# Reading a galectin surface with a helical minibinder

A phenylalanine sits on one of this protein's loops, offering an aromatic ring between a glutamate and a short run of greasy side chains. The protein is a simian galectin, and we followed a 65-residue minibinder against it as a script proposed mutations. The structures of the complexes and the verdicts on binding all came from computation, with nothing measured.

The target: VPYKLPVSLSVGSCVIIKGTPIDSSINEPQLQVDFYTEMNEDSEIAFHLRVHLGRRVVMNSREFGIWMLEENLHYVPFEDGKPFDLRIYVCHNEYEVKVNGEYIYAFVHRIPPSYVKMIQVWRDVSLDSVLVNNGRR

The starting binder: MLSRDERHALRFIAYLEELEEQLREHYPEMSDDEISRIIDAAARRFLNNPSPAYNRVLRRFLARR

Here is the predicted structure of the unmutated complex.
């Protein structure tokens, strides 16, 4: 990590991220997933998901270089050293977030998913895979 | 009680209001007209939503601006 994946998203797509949070220090471990609108990190972020292990999950977007309305979840279904399966389903009005098969949050679209061109996964995580299932076999 | 689609539209509108506020704060030289055009463009990306309830709420927001 960081791992960058070019993507094309539409309603019905599912982003599948498998990995294991790693604690390489006494600091709070974090995991971050960003959906960018261009192939560069300065572009807009349609969907930002940042896990503060043991504390909270933060979701937001970034436009014009500005972080927007923050949405917080104080249920953290990620554990240091334990493999996770994170799925982000692109629904008509929202991203549905599931971790290990459990629905945890729905983030209402702010920027159309069709504008997303790159996914980045980074911070304190050992990645096994990052895939996008666009409804193909 | 608000329907699921009405709640979706209201959450998107909350984001639009935050965007407007943040543009005024971070770009004070940007005119009201320019900000309004940015908000209108952002909203129009979602106007052809197949949900009549979503569209009704969003169109009402645009009309009162």
């Amino acid at each position: 990590v960081p791992y960058k994946l070019p993507v094309s998203l539409s309603v019905g797509s599912c982003v599948i991220i498998k990995g294991t949070p790693i604690d390489s220090s006494i600091n709070e471990p974090q995991l971050q997933v960003d959906f960018y609108t261009e192939m560069n990190e300065d572009s807009e972020i349609a969907f930002h998901l940042r896990v503060h292990l043991g504390r909270r999950v933060v979701m937001n977007s970034r436009e014009f270089g500005i972080w927007m309305l923050e949405e917080n979840l104080h249920y953290v279904p990620f554990e240091d050293g334990k493999p996770f399966d994170l799925r982000i389903y692109v629904c008509h009005n929202e991203y549905e977030v599931k971790v290990n098969g459990e629905y945890i949050y729905a983030f209402v679209h702010r920027i159309p998913p069709s504008y997303v061109k790159m996914i980045q996964v980074w911070r304190d995580v050992s990645l096994d895979s990052v895939l996008v299932n666009n409804g193909r076999r | 009680m608000l329907s699921r689609d009405e709640r979706h539209a209201l959450r998107f509108i909350a984001y639009l209001e935050e965007l407007e506020e943040q543009l005024r704060e971070h770009y004070p030289e940007m005119s009201d007209d320019e900000i309004s055009r940015i908000i209108d463009a952002a909203a129009r990306r979602f106007l052809n939503n197949p949900s009549p309830a979503y569209n009704r709420v969003l169109r009402r927001f645009l009309a009162r601006r």

That phenylalanine is the target's F64. Of the residues we will meet, those numbered 61 and above belong to the target, and the rest to the binder. Each step began from the best design so far, the reference, and was compared with it.

## The F64 loop and the N93 edge

We began with L23->A, in the binder's first helix, where the leucine lay against the target's F64. Under this mutation, predicted affinity fell sharply. Alanine kept no lasting contact, probably because a methyl group could not reach the ring.

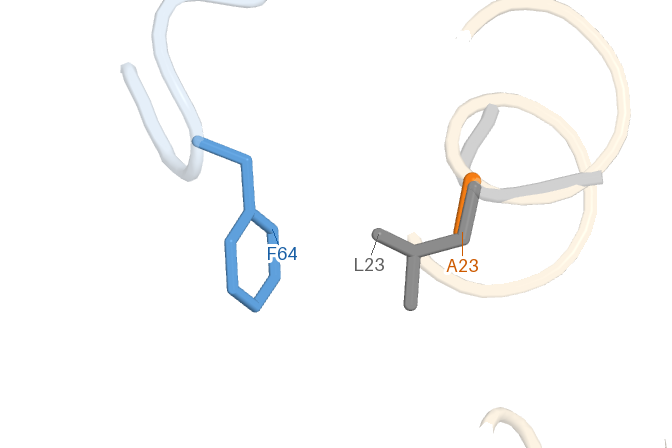
L23->A beside the target's F64, with the old side chain in gray, the new one in orange and target residues in blue. Only one of the repeated predictions is pictured each time, with dashes for its possible hydrogen bonds; the text counts only contacts that most of the models share.

Next came N49->F, at a binder loop residue that hydrogen-bonded to the target's H92 and N93. One would expect this variant to bind more weakly than the reference. Phenylalanine rested against the same residues, but its ring could not supply the hydrogen bonds that this polar edge seemed to prefer.

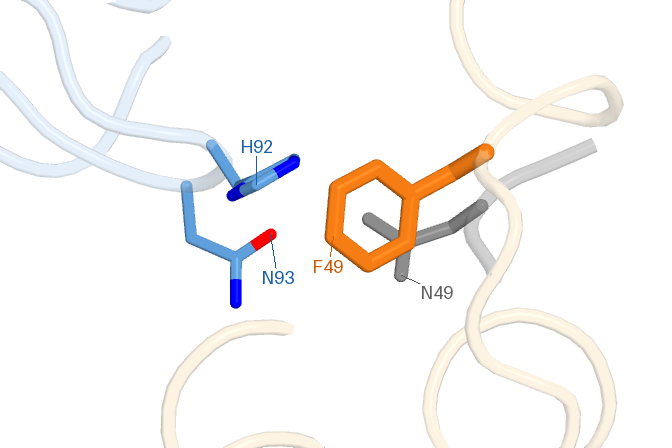
N49->F with the target's H92 and N93.

Y27->R replaced a loop tyrosine that hydrogen-bonded to the backbone of F64 and leaned on I66. With this mutation, binding was likely to be better, and the variant became the reference. Arginine only grazed F64, so the contacts did not explain the gain.

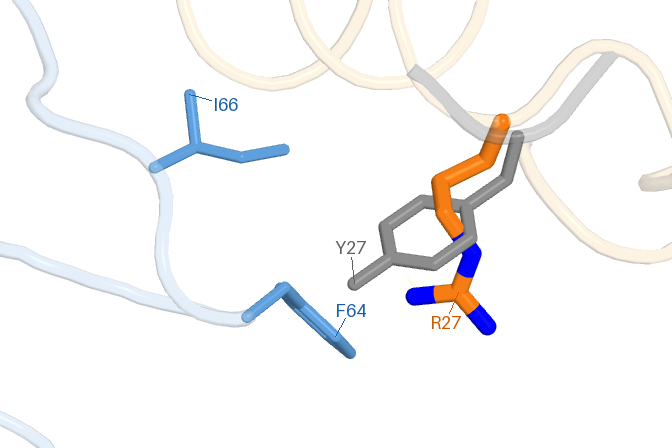
Y27->R near the target's F64 and I66.

## Along the first helix

The next step paired H8->V with F12->H. The binder's H8 had hydrogen-bonded to N93 and E94 and touched V108, while F12 lay against R110. Modelled affinity dropped steeply. Valine stayed against N93 and V108 without the hydrogen bonds, and the new histidine merely brushed V108, H109 and R110. This step alone could not apportion the blame.

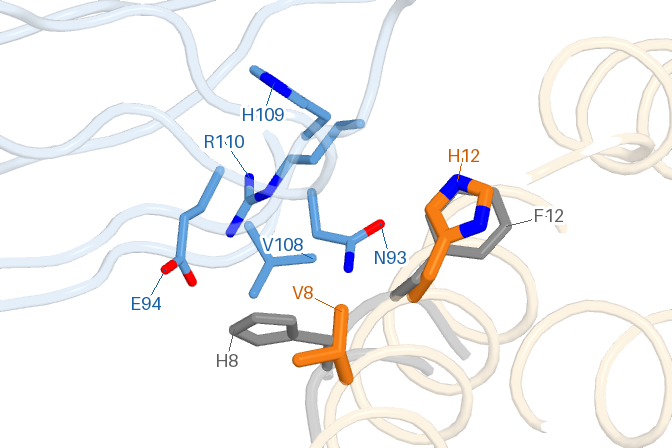
H8->V and F12->H with the target's N93, E94, V108, H109 and R110.

L19->D and L23->Y came together, replacing leucines that both touched F64, with L19 also meeting M68. We would expect far weaker binding from this variant. Tyrosine spread across F64, I66 and M68, but aspartate left F64 and sat close to the target's E63. Repulsion between those acids was a plausible cause, though the bulky tyrosine may also have contributed.

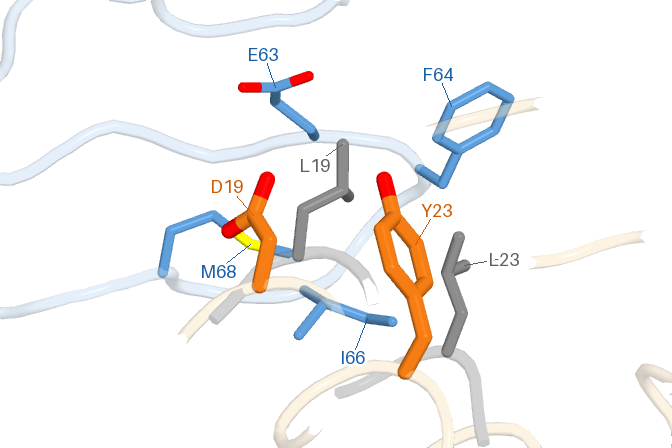
L19->D and L23->Y among the target's E63, F64, I66 and M68.

Then came Y15->W with E18->W. The binder's Y15 had hydrogen-bonded to E63 and nestled against M68 and R110, and E18 lay along M68 and L69. Binding was likely to be much poorer. The tryptophans kept the contacts with M68, L69 and R110, but the bond to E63 vanished, and the binder's Q22 and L23 came away from the F64 loop. The large rings may have propped the helix off the surface.

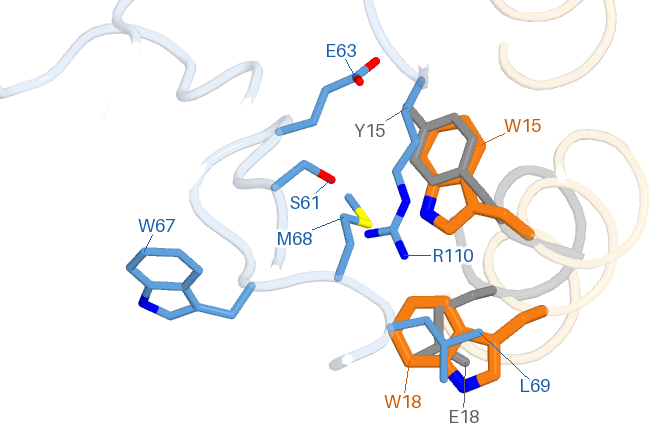
Y15->W and E18->W with the target's E63, M68, L69 and R110.

L23->I and R27->E changed the leucine resting on F64 and the arginine grazing it. Under this pair, computed affinity moved far downward. Neither new residue held a stable contact. Isoleucine branches closer to the backbone than leucine and may have missed the ring, as alanine had, but the charge reversal at 27 was not tested separately.

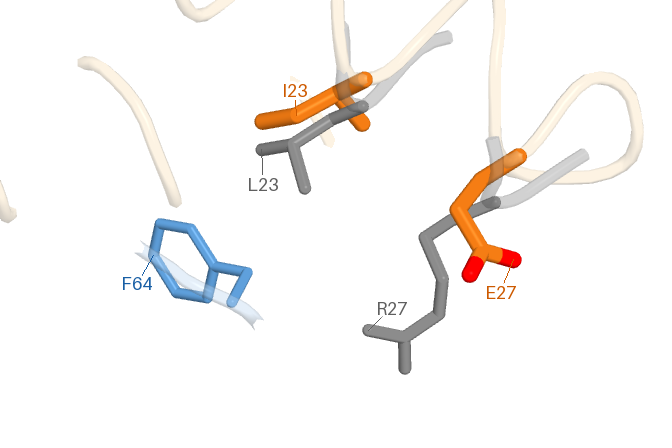
L23->I and R27->E beside the target's F64.

F12->H was then tried alone, again replacing the ring that lay on R110. One would expect this variant to bind less tightly than the reference. Histidine still met R110 and gained a hydrogen bond to the backbone of H109, while the binder's H8 lost V108 and R11 lost its bond to the backbone of A106. The larger, less polar phenyl ring was probably the better cover for the arginine.

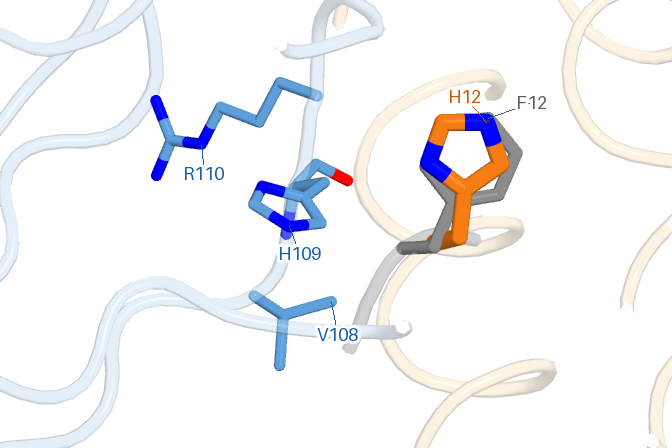
F12->H with the target's V108, H109 and R110.

R11->W was combined with R27->I. The binder's R11 had formed a salt bridge with E71, bonded to the backbone of A106 and touched V108, whereas R27 just brushed F64. With both mutations, binding was likely to be poorer. Tryptophan met L69 and V108 and hydrogen-bonded to E71, and isoleucine hardly reached F64. Losing the charge pair and the backbone bond could account for this, although position 27 changed too.

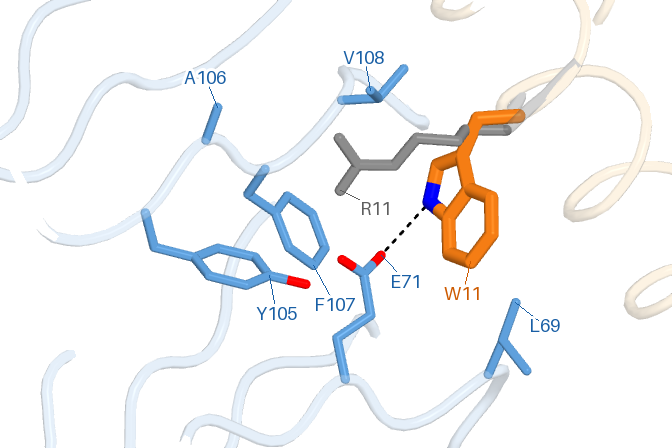
R11->W with the target's L69, E71, A106 and V108.

A14->R lengthened a binder side chain that scarcely reached L69. Predicted affinity stayed about level, and the reference was kept. Arginine did settle against L69, but that added contact was apparently worth little.

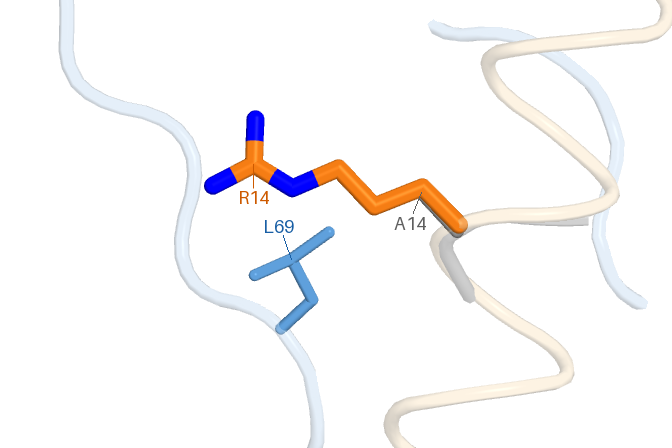
A14->R beside the target's L69.

## Around R110 and V108

On the binder's second helix, F46->Y altered a ring seated against the target's H109, R110, I111 and P112. We would expect this variant to bind far more weakly. The hydroxyl-bearing ring gained a hydrogen bond to the backbone of R110 but lost I111, and the binder's H8 lost its bond to N93. The seat seemed too closely fitted to accept an extra polar atom without a shift.

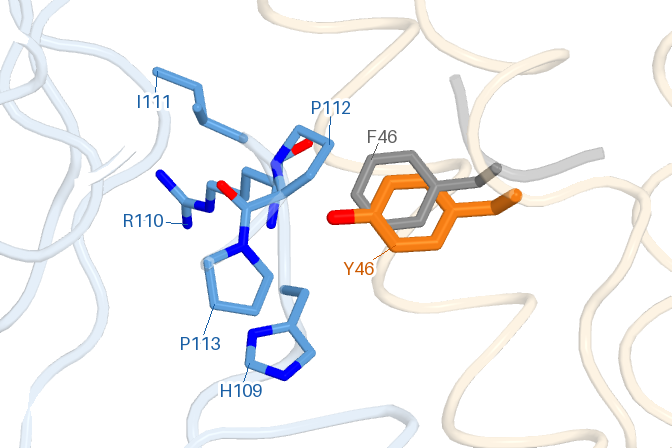
F46->Y against the target's H109, R110, I111 and P112.

H8->V returned on its own, removing the histidine that bonded to N93 and E94 and touched V108. This time binding was likely to be better, and the variant became the reference. Valine fitted against N93 and V108, suggesting that a compact nonpolar group served better here than those hydrogen bonds. The earlier steep loss had therefore depended on F12->H, although the pair had fared worse than that mutation alone.

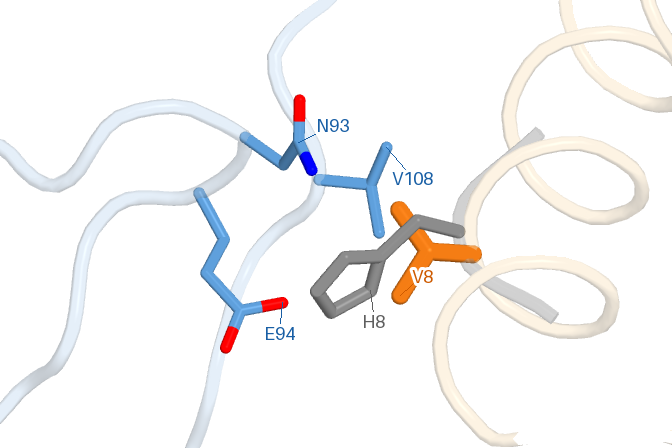
H8->V with the target's N93, E94 and V108.

Y15->W and F46->L replaced the tyrosine that met E63, M68 and R110 and the phenylalanine that spanned H109 to P112. Modelled affinity moved sharply downward. Tryptophan kept those neighbors but hydrogen-bonded to S61 instead of E63, and leucine retained only P112. The largely vacated seat was a likely cause, though either mutation could have hurt.

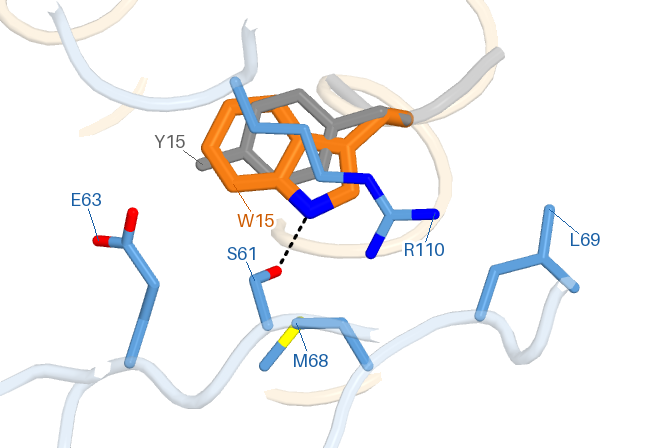
Y15->W with the target's S61, E63, M68 and R110.

## E63, L69 and the rim

A14->R came back alongside L19->K. The alanine had barely met L69, and the leucine lay on F64 and M68. One would expect this variant to bind more tightly, and it became the reference. Arginine rested on L69, while lysine kept M68 and formed a salt bridge with E63, and the binder's M30 now reached F64. Since A14->R alone had made little difference on an earlier reference, the lysine was the likelier source of the gain. That also fitted the poor showing of the variant with aspartate there.

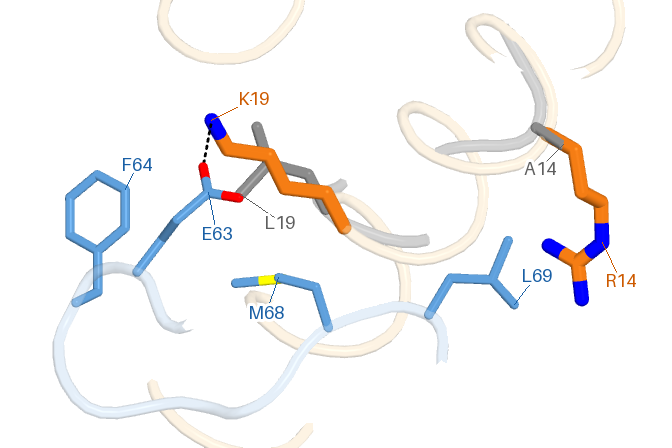
A14->R and L19->K with the target's E63, F64, M68 and L69.

R14->E then reversed the charge of the side chain lying on L69. Binding was likely to be comparable, so the reference stood. Glutamate touched L69 too, and although the binder's R11 lost its bond to A106, charge at 14 seemed unimportant.

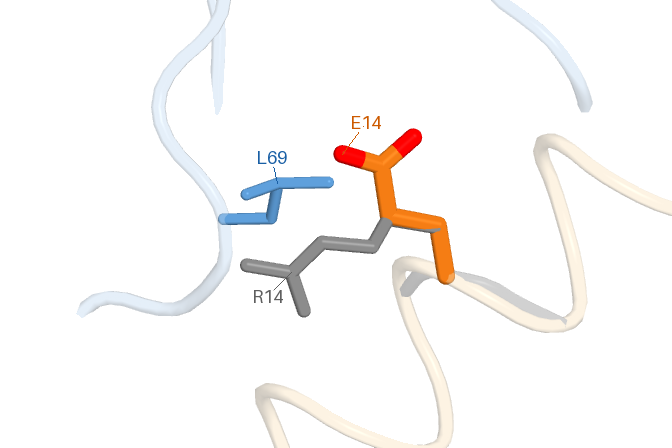
R14->E beside the target's L69.

R4->A removed an arginine near the start of the first helix that formed a salt bridge with E94. Computed affinity hardly moved, and the mutation was not kept. Alanine made no persistent contact. The bridge may have been worth little because water competes well for charges at an interface's edge.

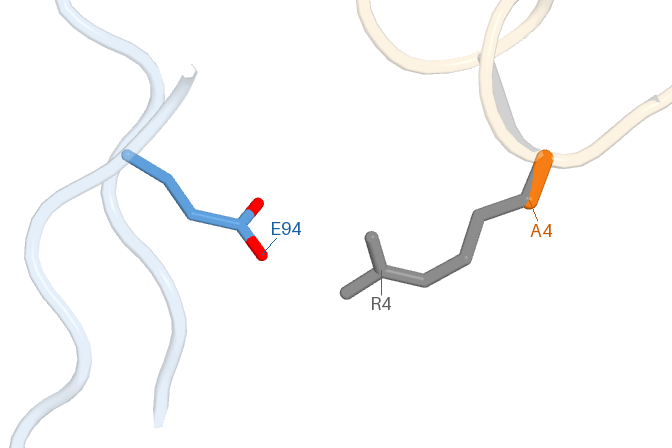
R4->A near the target's E94.

R14->I put a branched hydrocarbon in place of the arginine on L69. We would expect this variant to bind about as tightly as the reference, which remained in place. Isoleucine only skimmed L69, further evidence that this contact mattered little.

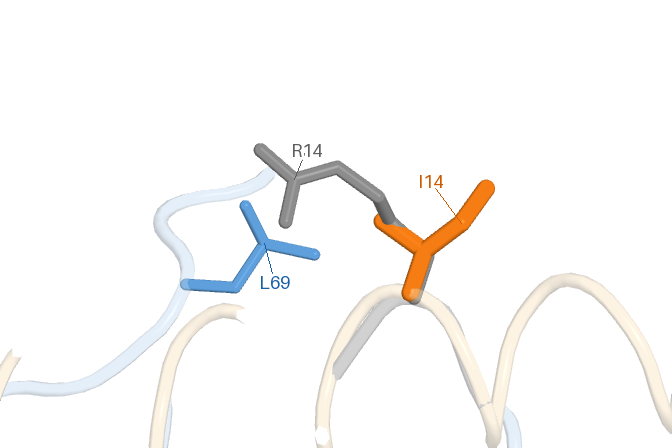
R14->I beside the target's L69.

K19->P replaced the lysine that paired with E63 and lay on M68. With it, binding was likely to be far poorer. Proline touched L69 instead, the salt bridge disappeared, and the binder's R14, Y15 and Q22 each lost a partner. Proline lacks the backbone hydrogen that a helix needs, so it probably disturbed the helix as well as removing the charge.

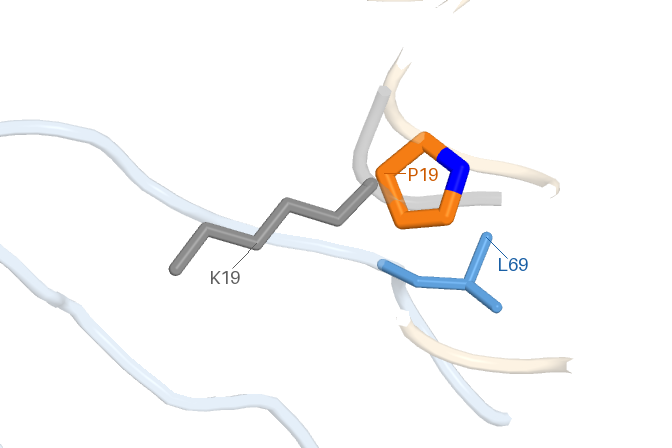
K19->P with the target's L69, the old binder laid onto the new pose.

V8->Y was paired with Y54->Q. The valine had touched N93 and V108, and the tyrosine, on the binder's third helix, lay against N93. Predicted affinity fell a long way. The new tyrosine met N93 but not V108, glutamine only brushed N93, and the binder's F46 lost I111. Crowding at 8 or lost cover at 54 could each have shifted the binder.

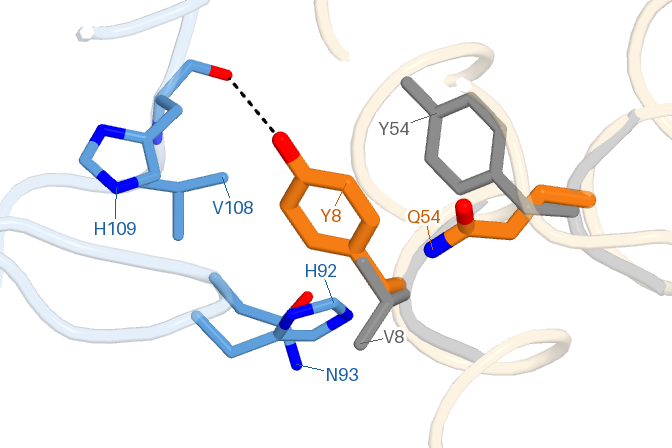
V8->Y and Y54->Q with the target's H92, N93, V108 and H109, the old binder laid onto the new pose.

## The whole interface

The best design carried H8->V, A14->R, L19->K and Y27->R. It was predicted to bind far better than the starting design, with a confidently modelled interface.

Its sequence: MLSRDERVALRFIRYLEEKEEQLREHRPEMSDDEISRIIDAAARRFLNNPSPAYNRVLRRFLARR

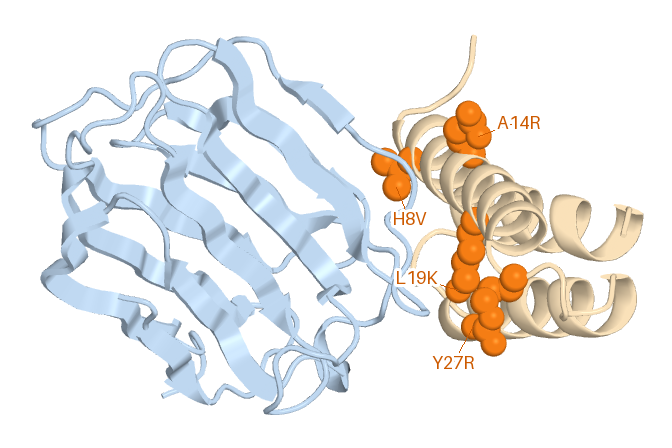
The final complex, with the target in pale blue, the binder in pale orange and side chains that differ from the start as orange spheres.

So what did this target want? The predictions favored closely fitted nonpolar side chains on the binder: leucine at 23 against F64, phenylalanine at 46 against H109 through P112, phenylalanine at 12 over R110, and a compact valine at 8 beside V108. Among the polar contacts, they favored asparagine at 49 for N93 and, most likely, lysine at 19 for E63. Arginine at 27 was preferred to tyrosine for reasons the contacts left unclear.

They also supported keeping arginine at 11 for E71, tyrosine at 15 for E63 and tyrosine at 54 on N93, though these were changed only in pairs. Positions 4 and 14 looked tolerant. The predictions argued against shrinking 23, adding a hydroxyl at 46, putting proline in the first helix and, less directly, placing an acid beside E63 or crowding that helix with larger rings.